An arginine stands out on one loop of this MPN domain-containing protein from Sphingomonas: a long, charged side chain in a site made largely of leucines, valines and glycines. Here a nanobody (VHH) is designed against that site, and each variant is compared with the parent, the best design so far. All structures and effects on binding come from a prediction model, not from laboratory measurements.

Target sequence: MIDPLMIGLFAPISRAATEVAAFAYLDAGGRLLALRHVPSGEALRVEVPIRTIAGDALAFGADLVVMAHNHPSGDAEPSRDDLMATRRIATALEALGIRLVDHLVLAGDAVTSLRARGLI

Starting nanobody: DVQLVESGGGSVQAGGSLRLSCAASGKTSSIKAIGWFRQAPGKEREGVAAGAWDGGSIYYADSVKGRFTVSLDNAENTVYLQMNSLKPEDTALYYCAALKSFVLNSGDPTGYEYWGQGTQVTVSS

Co-folded model of the target and the binder:
């Protein structure tokens, strides 16, 4: 079950007019170290920049990552591209000893957790 | 740095209500989250309800959803726990706790840095 504080942390992107991604970098105790947004020009159909994500995670000293992105359509169902990108990110982070805890898809008030759906 | 003082505990019969208060003082502007925790005899401390200091999203344990409500009085730096429809299994020492950062699991007591002394709630059948 997703902690309401983490949902609230990502709430600013939920109603954005274009797709935006955000990445929360956390220490081993689950405390927030940094939050990064990916601008709309790089949102989200497919290209989440793995090199940047992994580099940021290492730079912040993160042990855990939670990611989110919005669907301006209002449909919180993850796309095939969302699933593929999530798996690639999770694999890259795991190779560095860093766990992708969840990926949240936000659409207005709706939230879909890929972890809760068994998709990661 | 941050001091927390709970009050409002006591004894009530099942079905009754109590309102707990947690007064925060010191460097309260640094608080990001505040929560209520409880510990029954022989059990581990567990999260009851927690939320953002600024009044945003609130976590409630499943066992208390619909019965307990958290509210914040910003002017008094005080957080309340309204406990309705109390049951004997709610009997515990209730603690207020605060932390200065966002965390993955706000209901996990191990992440909290500042704790009050606790206030006893006893619910008789």

Numbering runs sequentially along each chain, without an antibody scheme. The nanobody's CDR3 lies along the target's Gly30–Arg31–Leu32 loop and reaches Asp3, while CDR2 rests on Pro4 in a nearby target helix.

## Variant 1: V103A

Val103 in CDR3 lies against the target's Arg31. With alanine there, predicted binding is weaker, and the nanobody has no reliable placement. The two lost methyl groups probably helped cover the arginine's hydrocarbon stem.

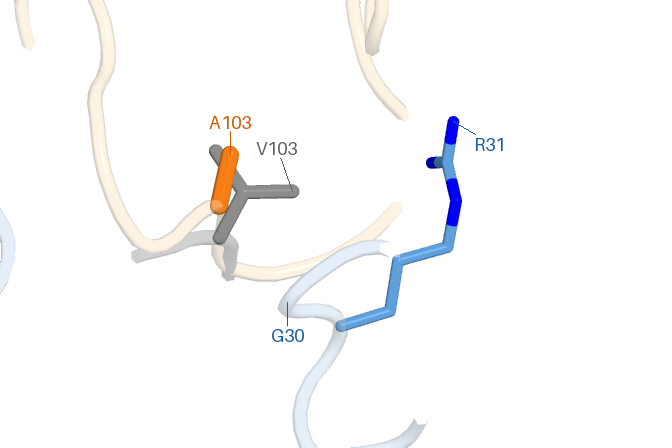
V103A, with the old side chain gray, the new one orange, and target Gly30 and Arg31 blue. Each close-up shows one of several predicted models, with close polar atoms joined by dashes; the discussion ignores those that don't recur across predictions.

## Variant 2: S57F/N105Y

Ser57 in CDR2 contacts target Pro4, while Asn105 in CDR3 only grazes target Asp3. The pair scores below the parent and yields no trustworthy complex. Either aromatic ring could be too bulky.

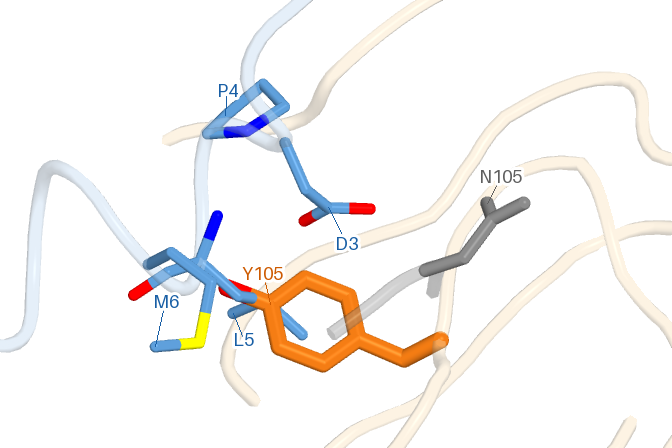
N105Y overlaid on the parent's pose, near target Asp3, Pro4, Leu5 and Met6.

## Variant 3: L104F

Leu104 in CDR3 nestles among target Leu26, Gly30 and Val101, with a backbone hydrogen bond to Gly30. Phenylalanine is expected to hurt, and the binding geometry becomes uncertain. This hydrophobic patch may fit a branched side chain better than a broad, flat ring.

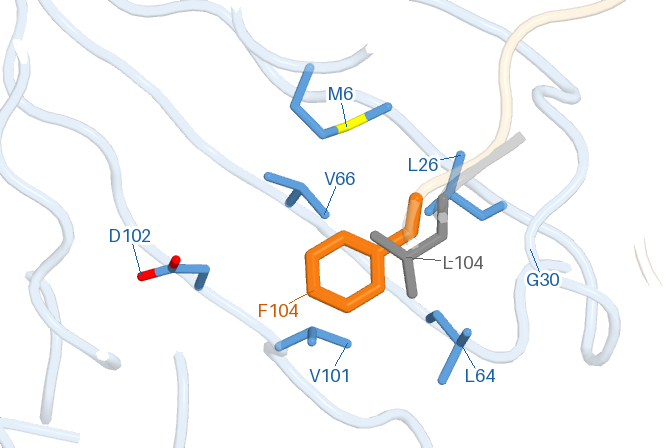
L104F among target Met6, Leu26, Gly30 and Val101.

## Variant 4: S57E

Glutamate replaces the CDR2 serine resting on target Pro4. The predicted effect is negative, with no dependable pose. Proline offers nothing to pair with a charge, though the added length could also be responsible.

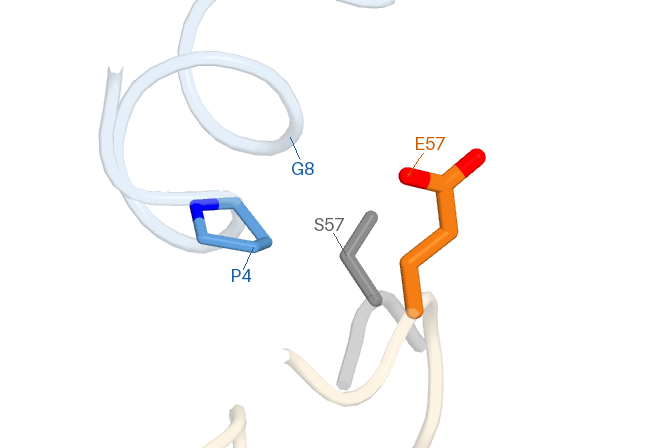
S57E superimposed on the parent's pose, beside target Pro4 and Gly8.

## Variant 5: A52R

Ala52 in CDR2 makes only glancing contact with target Leu5. Arginine scores below the parent, and the model cannot settle on an arrangement. A long, charged side chain is plausibly hard to accommodate beside that leucine.

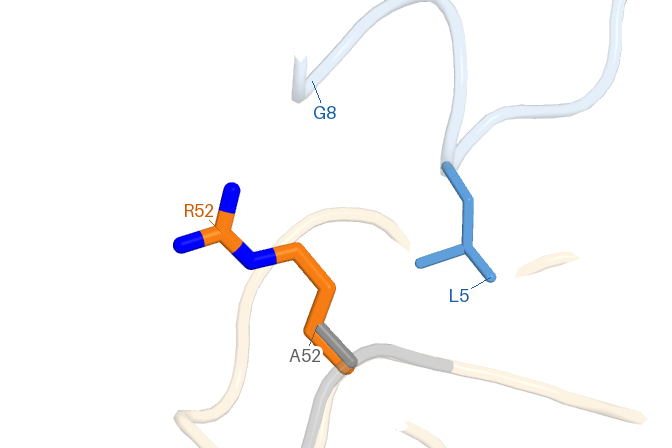
A52R laid onto the parent's pose, near target Leu5 and Gly8.

## Variant 6: S57Y

Tyrosine takes the place of the nanobody's Ser57, against target Pro4. Predicted binding weakens, and no convincing complex emerges. Phenylalanine, glutamate and tyrosine are all larger than serine, which suggests limited room here.

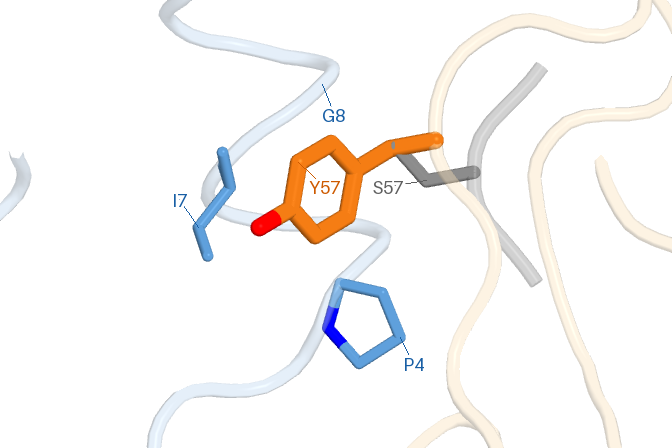
S57Y with target Pro4, Ile7 and Gly8.

## Variant 7: F102I

Phe102 in CDR3 leans on target Leu32, and their backbones share a hydrogen bond. With isoleucine, the modelled interface improves greatly, and this variant becomes the parent.

Ile102 keeps the backbone bond and packs against target Leu5, Met6 and Leu9, while the nanobody's Ser57 loses its contact with Pro4. The compact, branched side chain seems to suit the helix's hydrophobic face, letting one residue hold both helix and loop. Isoleucine also favors an extended backbone, which may support the pairing with Leu32.

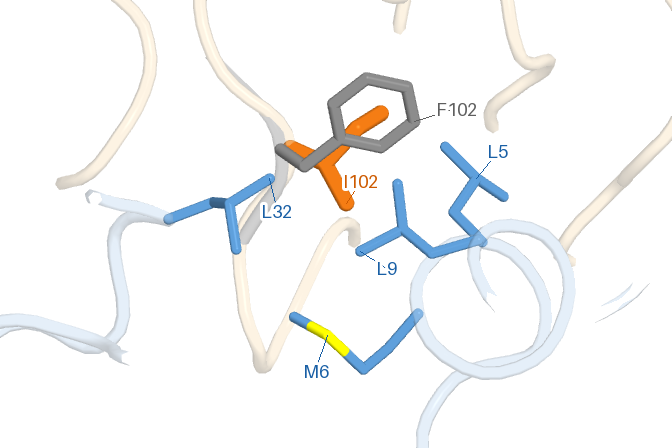
F102I among target Leu5, Met6, Leu9 and Leu32.

## Variant 8: E113L

Glu113 in CDR3 just brushes target Arg31. Replacing it with leucine has a strongly negative predicted effect. The nanobody adopts a different pose, in which Leu113 contacts target Ile7, Ala11 and Val111 and forms a backbone hydrogen bond with Asp109. Trading a charge near the arginine for exposed hydrophobic surface may have encouraged a poorer arrangement.

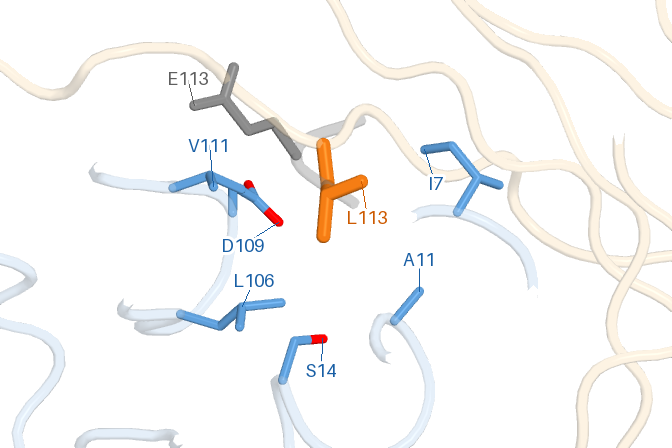
E113L with the parent laid onto the new pose, near target Ile7, Ala11, Asp109 and Val111.

## Variant 9: V103W/S106R

In CDR3, Val103 sits against target Arg31, and Ser106 hydrogen-bonds to target Asp3 through both backbone and side chain. Predicted binding is much weaker for the pair, with no reliable pose. Tryptophan may crowd the loop, or arginine may overshoot the short gap that serine spans.

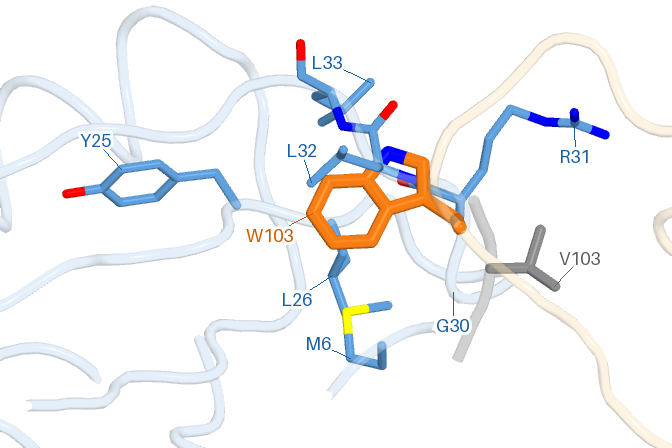
V103W overlaid on the parent's pose, near target Gly30, Arg31 and Leu32.

## Variant 10: L104V

The parent's Leu104 now touches target Met6 as well as Leu26, Gly30 and Val101. Valine scores far below it and leaves the placement uncertain. Since the larger phenylalanine also lost ground, the patch appears to need leucine's reach and shape as well as its hydrophobicity.

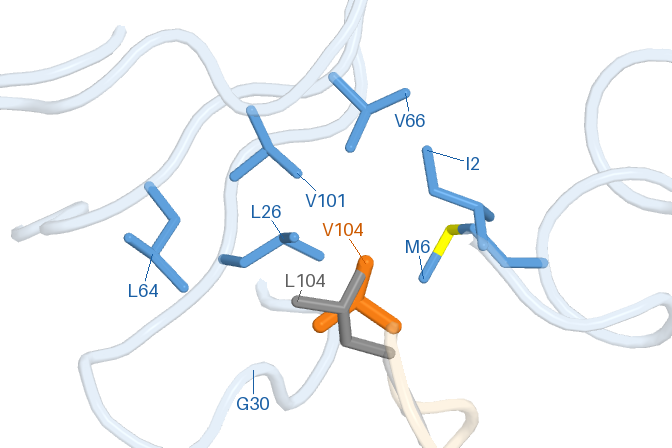
L104V among target Met6, Leu26, Gly30 and Val101.

## Variant 11: G111L

Gly111 in CDR3 hydrogen-bonds to target Arg31 through its backbone. Leucine is expected to help, and it is carried forward.

The bond survives, and the new side chain lies against target Gly29 and Arg31. Three contacts fade elsewhere: those of the nanobody's Ser101, Ile102 and Leu104 with target Arg31, Leu9 and Met6, respectively. Covering more of the loop apparently outweighs those losses.

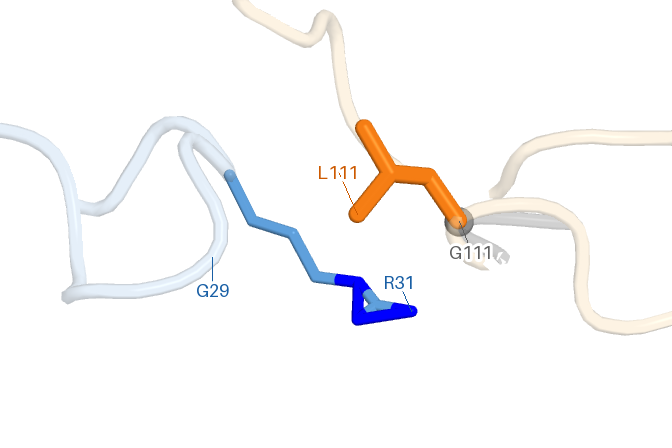
G111L beside target Gly29 and Arg31.

## Variant 12: S101W

Ser101 in CDR3 now only skims target Arg31 and Leu32. With tryptophan, the modelled interface deteriorates sharply, and no credible pose remains. So large a ring may keep the neighboring backbones from pairing, even though serine makes little contact here.

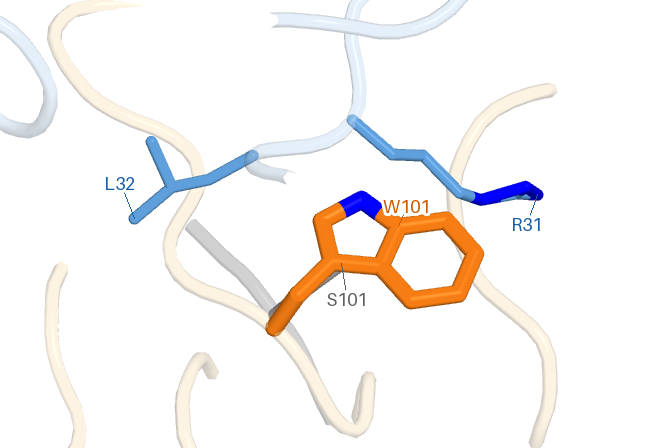
S101W placed on the parent's pose, beside target Arg31 and Leu32.

## Variant 13: S106P

Proline replaces the CDR3 serine that holds target Asp3 through backbone and hydroxyl. Predicted binding is far weaker, and the complex is poorly defined. Proline has neither a hydroxyl nor a backbone NH to offer the aspartate, and its ring may also distort CDR3.

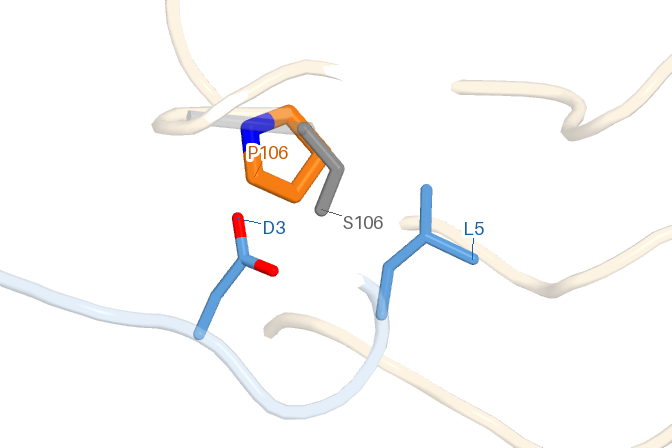
S106P with target Asp3 and Leu5.

## Variant 14: S57T/I102N

In this parent, Ser57 contacts target Leu5, while Ile102 touches target Met6 and pairs with the Leu32 backbone. Together the replacements are expected to hurt badly, and the model finds no firm placement. A polar asparagine on a hydrophobic surface is a likely cause, but threonine's extra bulk could contribute.

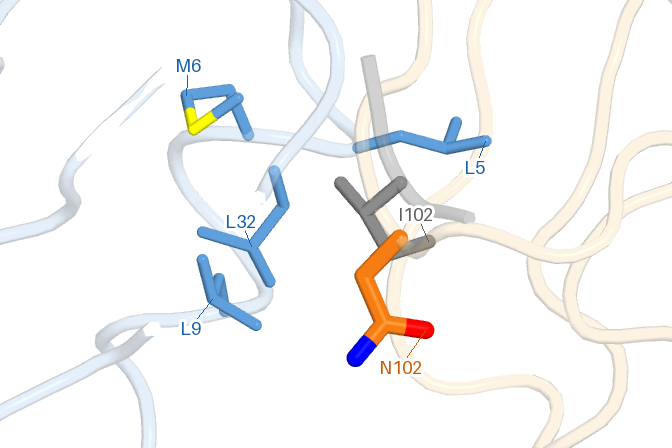
I102N overlaid on the parent's pose, among target Leu5, Met6, Leu9 and Leu32.

## Variant 15: I58L/I102W

Ile58 in CDR2 lightly brushes target Pro4 and Leu5, and Ile102 in CDR3 rests on target Met6. This combination scores far below the parent.

Leu58 stays peripheral. Trp102 keeps the backbone bond and contacts target Leu5, Leu9 and Leu32 instead of Met6, while the nanobody's Leu104 loses target Leu26. The large ring may push CDR3 out of position, although its effect is not isolated.

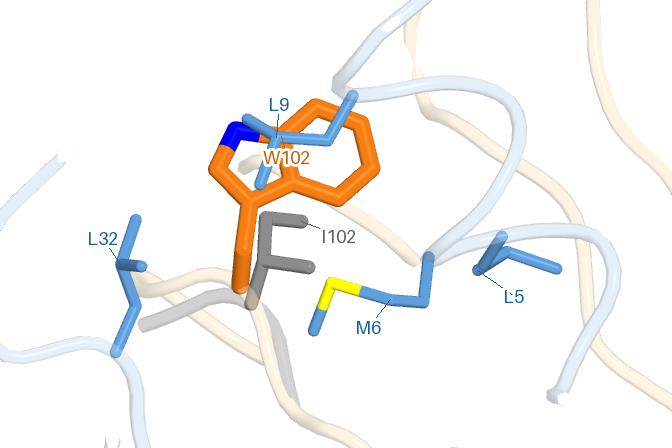
I102W among target Leu5, Met6, Leu9 and Leu32.

## Variant 16: S106I

The nanobody's Ser106, hydrogen-bonded to target Asp3, becomes isoleucine. The predicted effect is strongly negative.

Ile106 retains the backbone bond and presses against target Asp3 and Leu5, but the side-chain bond is gone. The nanobody's Ser57 loses target Leu5, and Leu104 takes over from Ile102 against target Met6. Every replacement tried at 106 removes the hydroxyl, suggesting that this small polar contact is worth more than added packing.

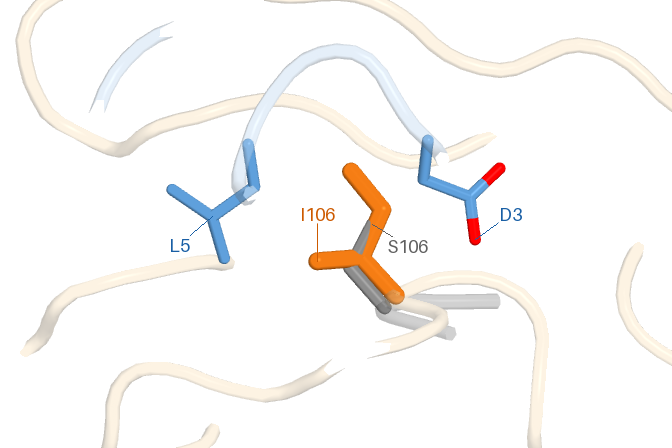
S106I beside target Asp3 and Leu5.

## Variant 17: A33V/S101T

Ala33 in CDR1 scarcely reaches target Leu5, and Ser101 in CDR3 has only slight contact with target Arg31 and Leu32. Predicted binding is stronger, and both replacements are kept.

Val33 now meets Leu5, while Thr101 lies against Arg31 and hydrogen-bonds to the Leu32 backbone. The nanobody's Leu104 also regains target Met6. These modest increases in size probably fill gaps without crowding, though neither can be credited alone.

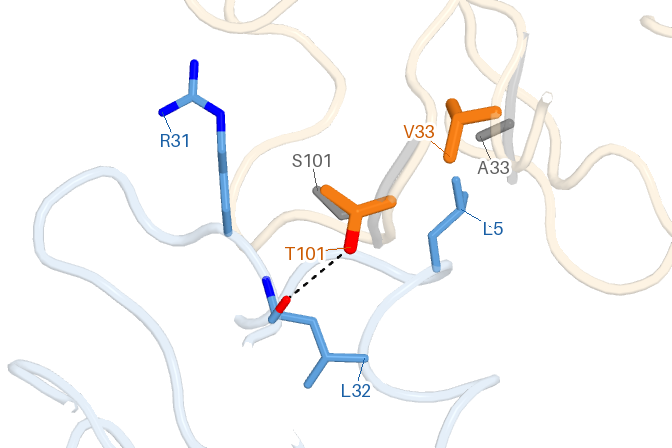
A33V/S101T with target Leu5, Arg31 and Leu32.

## What this target wants

The best design overall carries A33V/S101T/F102I/G111L. It scores far above the start, and its interface is predicted with confidence.

Final nanobody: DVQLVESGGGSVQAGGSLRLSCAASGKTSSIKVIGWFRQAPGKEREGVAAGAWDGGSIYYADSVKGRFTVSLDNAENTVYLQMNSLKPEDTALYYCAALKTIVLNSGDPTLYEYWGQGTQVTVSS

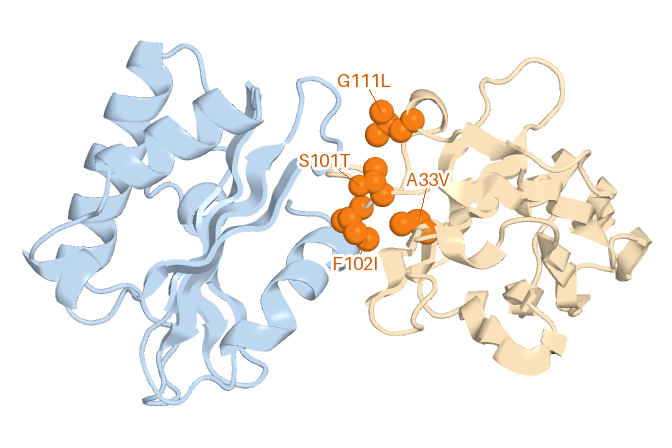
The final complex, with the target pale blue, the nanobody pale orange, and side chains that differ from the start as orange spheres.

The predictions favor a CDR3 whose backbone pairs with target Leu32 and Gly30 through positions 102 and 104. Both want aliphatic side chains of a particular shape: isoleucine at 102 against target Met6 and Leu32, and leucine at 104 against Met6, Leu26 and Val101. Serine at 106 supplies the hydrogen bonds to target Asp3.

Around that core, the model prefers valine at 103 and leucine at 111 near target Arg31, and favors threonine at 101 together with valine at 33. It also favors keeping 52 and 57 small beside the target helix and retaining glutamate at 113. The replacements to avoid, by these predictions, are those that put aromatic rings at 101, 102 or 104, shorten 103 or 104, or remove the hydroxyl at 106.